Variants of a nanobody against a Paenibacillus thioredoxin domain-containing protein

The target is a thioredoxin domain-containing protein from Paenibacillus, modelled with this sequence: MKEMNQQELLEALERKGEPLVVFFYTPLCGTCKAARRMLEVAEHLLPKELLIAAGNVNMLPMLVNTYRISSVPALLVAPADRSKAPHIYYSMGSVERVLDYIRSVTS

The starting nanobody, numbered sequentially rather than by an antibody scheme, is: QLQLVESGGGLVQAGGSLRLSCTASGSTYGQGWFRQGPGKEREFVAVIRVVDGSTYYVDSVKGRFTISRDNAKNTLYLQMNSLKSEDTAVYYCAATNWDRSNLRLYWGKGTRVTVSS

Predicted complex (target, then binder):
Amino acid sequence: MKEMNQQELLEALERKGEPLVVFFYTPLCGTCKAARRMLEVAEHLLPKELLIAAGNVNMLPMLVNTYRISSVPALLVAPADRSKAPHIYYSMGSVERVLDYIRSVTS
Amino acid sequence: QLQLVESGGGLVQAGGSLRLSCTASGSTYGQGWFRQGPGKEREFVAVIRVVDGSTYYVDSVKGRFTISRDNAKNTLYLQMNSLKSEDTAVYYCAATNWDRSNLRLYWGKGTRVTVSS
């Protein structure tokens, strides 16, 4: 996963043509650690070209407000067609479920 | 359609070893092993990224299981050492490929591993 700041994430979300996955976390979040591990597994099963970014929500006030991020961990999946809204998921109970979230938006 | 064929399962005593194989019919981005124990959801075991050979394991198998590939044979392996009764499961080979706009996730039929005490 690539750690990204607010400006980098805003630019990536505006860029069309490729799907984007963003993992939202805070450093002292135990469930975020479990979710991060599941994403690391999923990342080994996904093309290297798929951008999977991570961001500490304490440093991302515009994204939190814009996308109404209500808790962490959160997974935002943006389709390549940015005219369609991204999907936000809060339940990351298994690697298979994380893959399903990514497939459901990027297919 | 990507096809995955597993083999190598069987009955083994605790402390023993098995090697699972999975042959893929086409190109993949990543491959892995998942397992489903009795009455449980399918869970992650080990994955390998094809392009660079990077691996990742569930904590319960680290040091005991090794995932590897033979690229020439398009075959994925799982070497399972120091087997425990909790390793009893159906083991599934999984693989992904990515075409334009589609991530595809494929599963084998599974191979049963039974570890007796």

All structures and binding outcomes here are computed predictions, not measurements.

The first variant combines V47L and T96W. Binder Val47 rests against target Val41, His44 and Leu45, while binder Thr96 contacts Leu45 and hydrogen-bonds to its backbone. The variant is predicted to lose much of its affinity, and the starting design stands. No reliable pose emerges. Tryptophan removes the threonine hydroxyl, and either larger side chain may crowd the target helix.

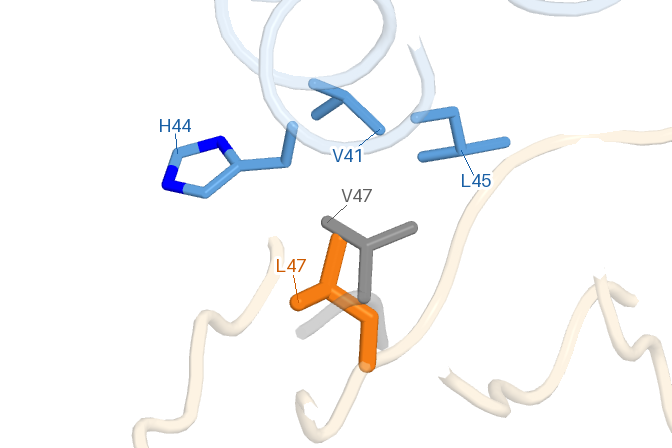
V47L is shown with target Val41, His44 and Leu45, with the old side chain gray, the new one orange and target residues blue. Dashes in these pictures mark polar contacts in a single prediction; the text counts only contacts that most of the models share.

N102Y and L105I replace binder Asn102, which grazes target Thr106 and Ser107, and binder Leu105, which lies against target Leu99. This variant is modelled as a far worse binder than the starting design. Its placement is uncertain. Isoleucine branches closer to the backbone and may fit Leu99 poorly, but the bulky tyrosine could also be responsible.

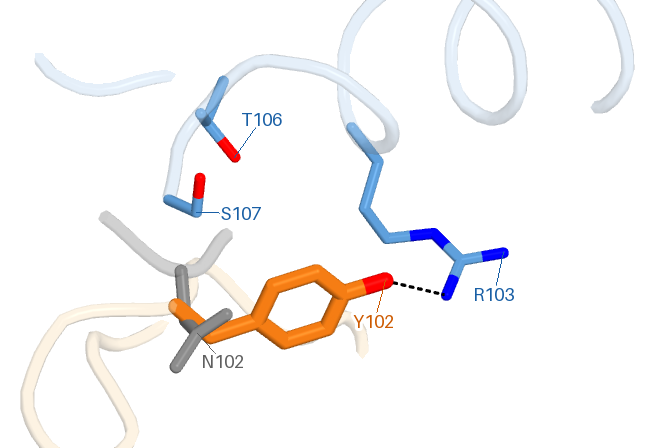
N102Y is shown with target Arg103, Thr106 and Ser107.

T55Y alters binder Thr55, which brushes target His44, and N102S shortens the lightly engaged Asn102. With these swaps, the nanobody is predicted to bind about as strongly, and neither is kept. Tyr55 still only brushes His44. Ser102 settles against target Ser107 while binder Leu103 loses its packing with target Arg103, changes that may offset each other.

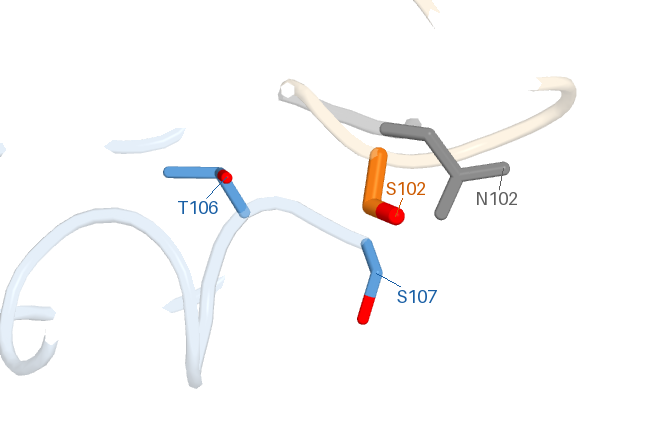
N102S is shown with target Thr106 and Ser107.

W98S and L105R replace binder Trp98, which contacts target Pro19, Pro47 and Thr106, and the leucine beside target Leu99. For predicted binding, the pair is detrimental. The complex is not modelled with confidence, but trading two hydrophobic side chains for polar ones plausibly costs nonpolar contact.

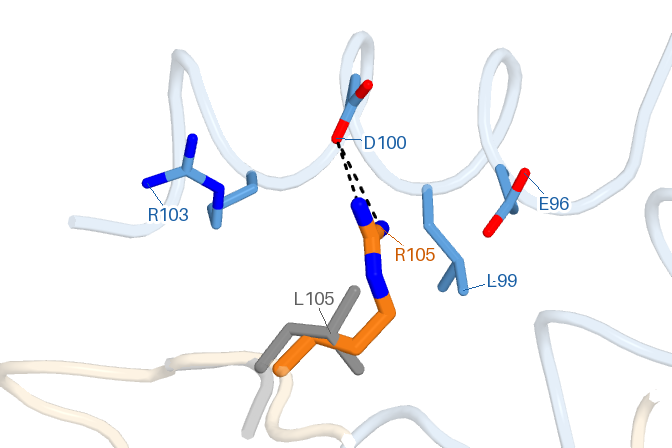
L105R is shown with target Glu96, Leu99, Asp100 and Arg103.

G30P and D52E change binder Gly30, which skims target His44 and Leu45, and binder Asp52, which forms a salt bridge with target Lys48. We expect much weaker binding than for the starting design. No dependable pose results. Glutamate preserves the charge, so proline's restriction of the backbone seems the likelier cause.

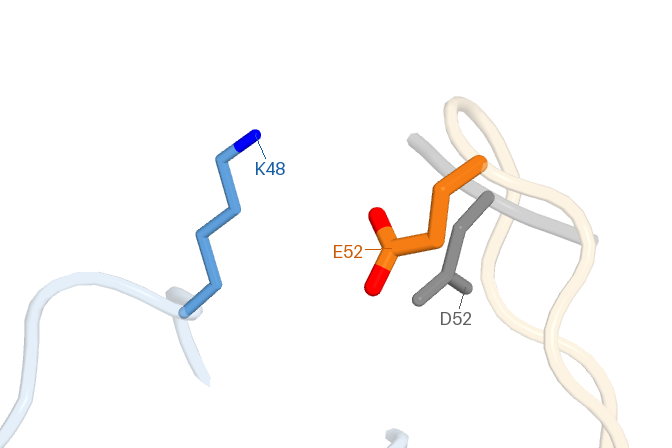
D52E is shown with target Lys48.

V47L returns with N102H, changing the valine against target Val41, His44 and Leu45 and the asparagine near the target's C-terminal end. Predicted affinity falls sharply, and the binding position is unresolved. Both variants containing Leu47 behave this way, suggesting that the helix leaves little room beyond a valine.

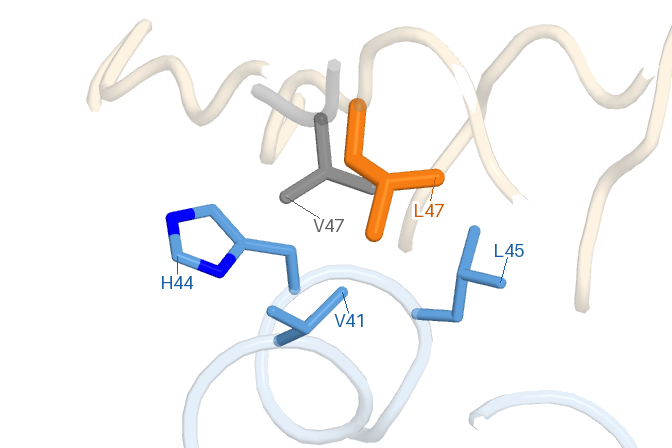
V47L is shown with target Val41, His44 and Leu45.

S101Q and N102H replace binder Ser101 and Asn102, both in marginal contact with target Thr106 and Ser107. The variant is computed to be a worse binder than the starting design, which remains the best design so far. Both new residues make only light contact, His102 now with target Arg103 and Ser107, and binder Leu103 gains packing with target Pro47. These contacts do not clearly explain the loss.

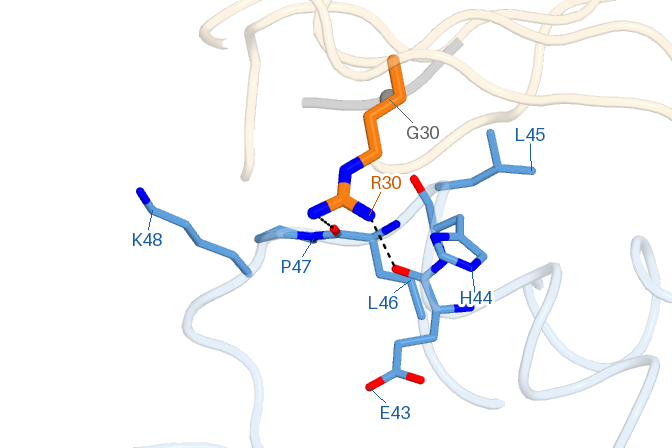
G30R is shown with target Glu43, His44, Leu45, Leu46, Pro47 and Lys48.

G30R and S54T replace the glycine near target His44 and Leu45 and binder Ser54, which hydrogen-bonds to His44. With these swaps, the starting nanobody is predicted to bind far less strongly. It cannot be placed reliably. Arginine may not fit where glycine sat, and threonine's extra methyl could disturb the hydrogen bond.

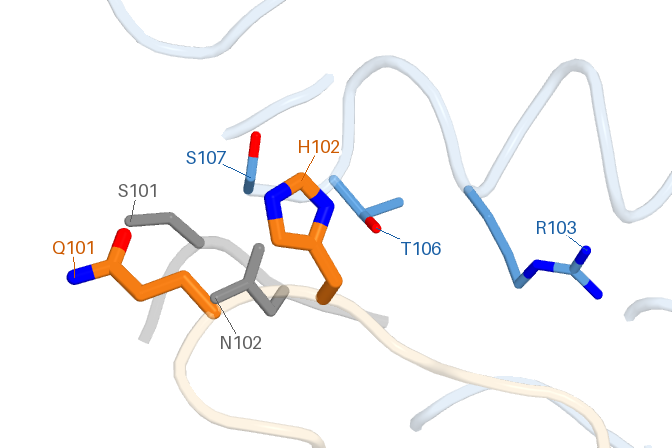
S101Q and N102H are shown with target Arg103, Thr106 and Ser107.

Y29V shrinks binder Tyr29, which leans on target Pro47, and S101Y enlarges the serine grazing target Thr106 and Ser107. For predicted binding, the pair is highly beneficial, and it becomes the best design so far. Val29 only skims target residues 44 to 47, but Tyr101 packs against target Pro19 and Thr106, with a backbone hydrogen bond to the latter. Binder Arg49 and Leu103 gain packing with target Lys48 and Leu99, respectively. The new aromatic contact plausibly helps, though neither swap is tested alone.

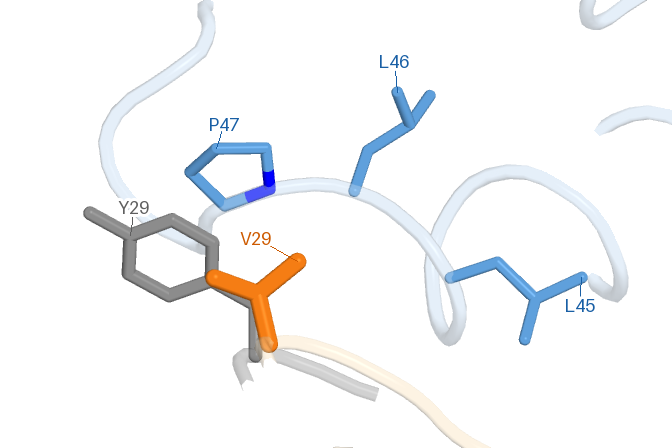
Y29V is shown with target Leu45, Leu46 and Pro47.

R49W and S54N come next. Binder Arg49 hydrogen-bonds to the backbone of target Glu43 and lies against His44 and the like-charged Lys48, while binder Ser54 now only brushes His44. We expect binding far weaker than that of the best design so far. The pose is uncertain, but a rigid indole probably cannot reproduce arginine's flexible polar reach.

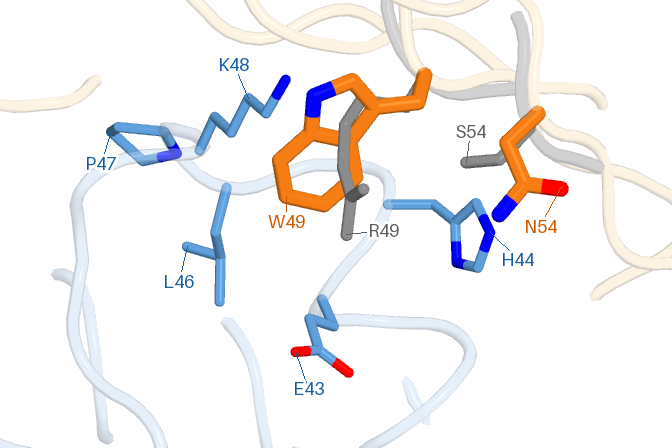
R49W and S54N are shown with target Glu43, His44 and Lys48.

G30L and V51M replace the glycine beside target His44 and Leu45 and binder Val51, which rests on target Lys48. The variant suffers a large predicted loss of affinity and has no convincing pose. Proline, arginine and leucine at position 30 all accompany large losses, suggesting a need for glycine's small size or flexibility.

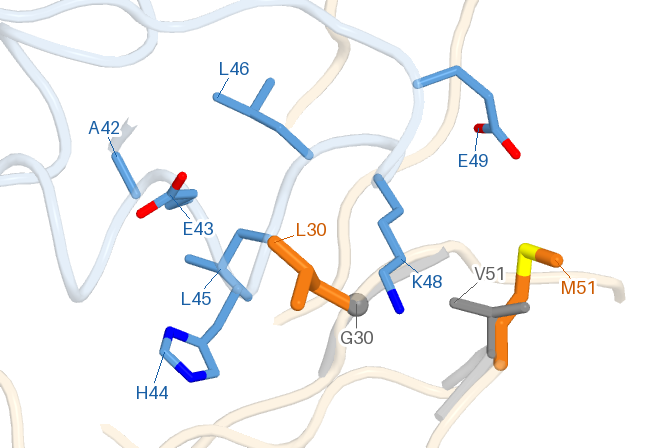
G30L and V51M are laid onto the earlier design's pose, with target His44, Leu45 and Lys48.

V51I and W98L alter the valine on target Lys48 and the tryptophan now against target Leu46 and Pro47. The variant is modelled as about as good a binder as the best design so far, and is not kept. Ile51 retains the Lys48 contact, Leu98 only grazes Pro47, and binder Val47 and Leu103 lose some packing. Binder Val29 closes against Pro47, perhaps compensating.

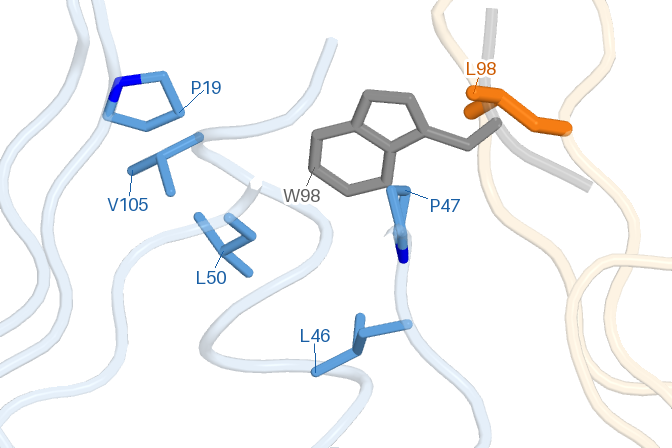
W98L is shown with target Pro19, Leu46, Pro47 and Leu50.

V47T and Y101L change the valine on target Val41, His44 and Leu45 and the tyrosine on target Pro19 and Thr106. So edited, the nanobody is predicted to bind less strongly. Thr47 packs only against Leu45, and Leu101 only against Pro19, without the hydrogen bond to Thr106. These losses probably outweigh packing gained elsewhere, and a hydroxyl may suit the largely nonpolar helix face poorly.

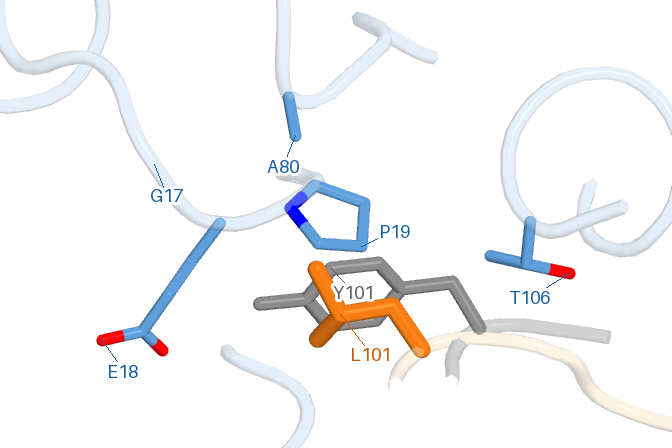
Y101L is shown with target Glu18, Pro19 and Thr106.

Q31M and N102D replace binder Gln31 and Asn102, which lightly touch target Leu45 and Thr106, respectively. We expect stronger binding than for the best design so far, and both swaps are carried forward. Met31 stays marginal, whereas Asp102 forms a salt bridge with target Arg103. That charge pairing is the likelier source of the gain, although methionine may contribute.

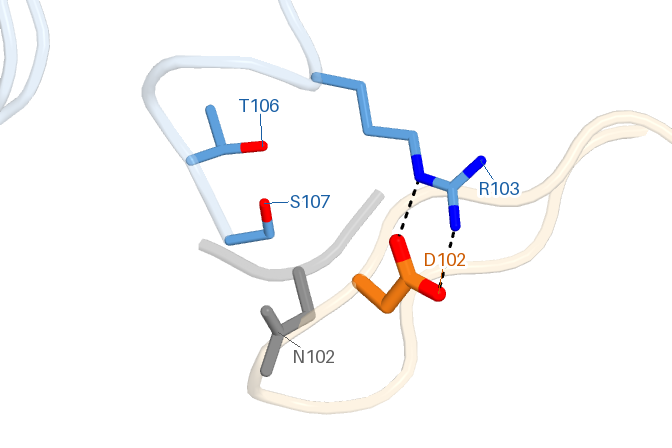
N102D is shown with target Arg103, Thr106 and Ser107.

R49Y and D102E alter the arginine against target His44 and Lys48 and the aspartate paired with target Arg103. The variant loses much of its computed affinity, with no trustworthy pose. An aromatic ring at position 49 is again suspect, though the longer glutamate might also misalign the salt bridge.

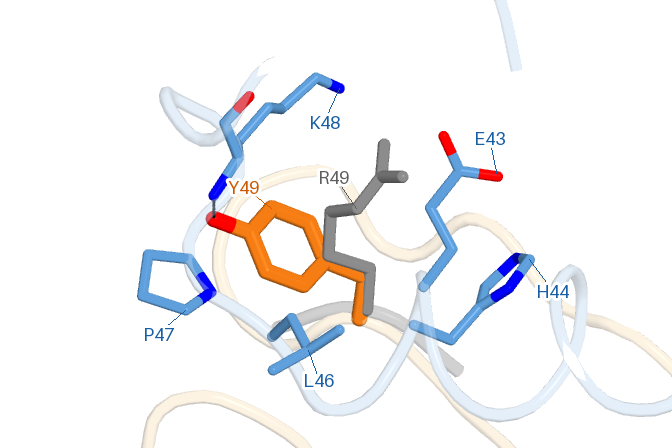
R49Y is shown with target Glu43, His44 and Lys48.

Y101L and L105D replace binder Tyr101, here only brushing target Thr106 and Ser107, and binder Leu105, which contacts target Glu96 and Leu99. The variant is predicted to be a much worse binder than the best design so far. Its pose is unresolved, but Asp105 would likely sacrifice hydrophobic contact with Leu99 and repel Glu96.

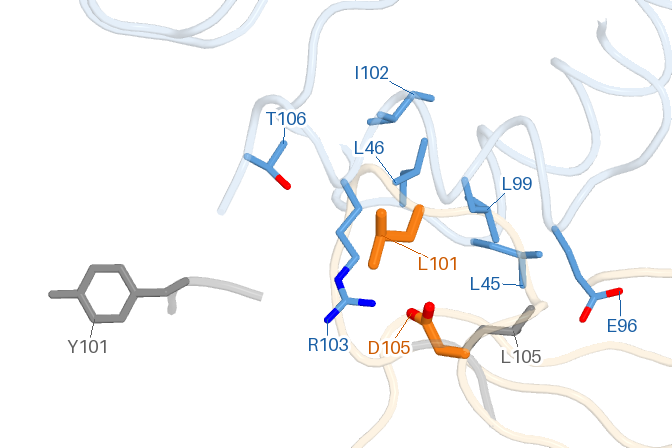
Y101L and L105D are laid onto the earlier design's pose, with target Glu96, Leu99 and Thr106.

V51W enlarges the valine on target Lys48, and N97T changes binder Asn97, which has no consistent target contact. With these swaps, the nanobody is predicted to bind more strongly, and both are kept. Trp51 lies against Lys48, which loses its salt bridge with binder Asp52 and its packing with Arg49. Binder Trp98 reaches target Leu50, and Tyr101 regains its backbone hydrogen bond. The broad indole may cover the lysine's aliphatic chain better, while Thr97, still without steady contact, could act through loop shape.

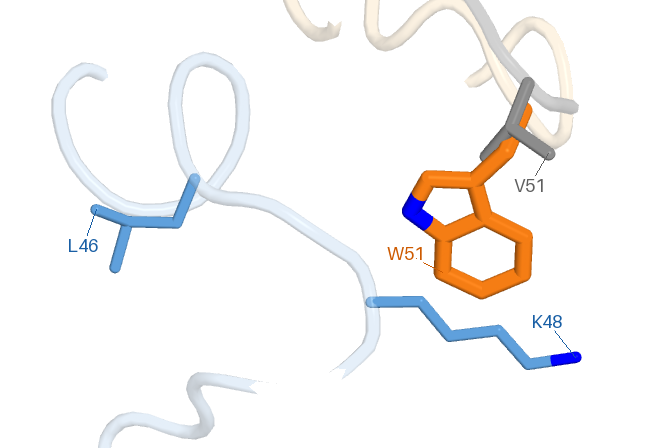
V51W is shown with target Leu46 and Lys48.

R49Y and L103I replace the arginine on target His44 and binder Leu103, which contacts target Leu46 and Ile102 and makes a backbone hydrogen bond to target Arg103. For predicted binding, the pair is severely detrimental. No reliable complex emerges, as with the other aromatic swaps at position 49, although isoleucine's branching could also disturb the fit.

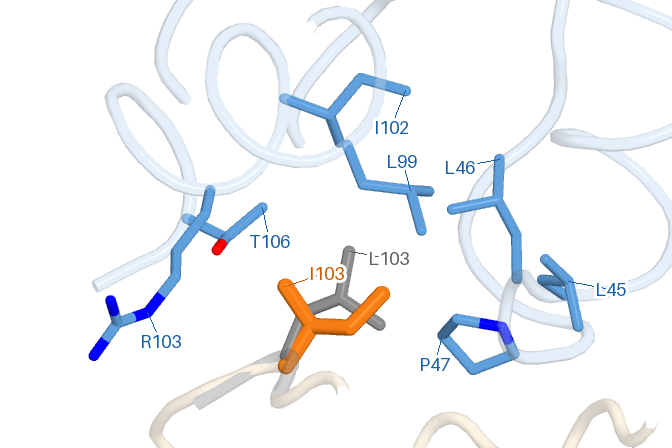
L103I is laid onto the earlier design's pose, with target Leu46, Ile102 and Arg103.

The best design overall carries Y29V, Q31M, V51W, N97T, S101Y and N102D, and is predicted to bind far better than the start, with a confidently modelled interface: QLQLVESGGGLVQAGGSLRLSCTASGSTVGMGWFRQGPGKEREFVAVIRVWDGSTYYVDSVKGRFTISRDNAKNTLYLQMNSLKSEDTAVYYCAATTWDRYDLRLYWGKGTRVTVSS

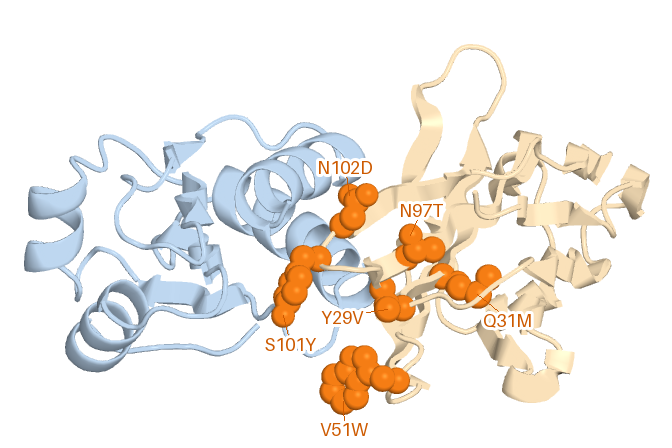
The whole final complex is shown with the target pale blue, the binder pale orange and side chains that differ from the start as orange spheres.

The predictions favor a binder that fits closely against two target helices and their adjoining loops, although paired swaps make each positional preference an inference. At the target helix bearing Val41, His44 and Leu45, they favor compact binder residues, namely Gly30, Val47 and the hydrogen-bonding Thr96, flanked by Phe44, Arg49, Ser54 and Tyr56. The target loop from Leu46 to Leu50 takes hydrophobic cover from binder Val29, Trp51 and Trp98, with leucine apparently tolerated at position 98. Along the target helix from Glu96 to Thr106, binder Leu103, Leu105 and Trp107 supply packing and Tyr101 a backbone hydrogen bond, while binder Arg42 and Asp102 pair with target Glu96 and Arg103, respectively. The predictions disfavor replacing binder Gly30, adding bulk at positions 47 or 96, placing aromatic rings at 49 and putting charge at 105.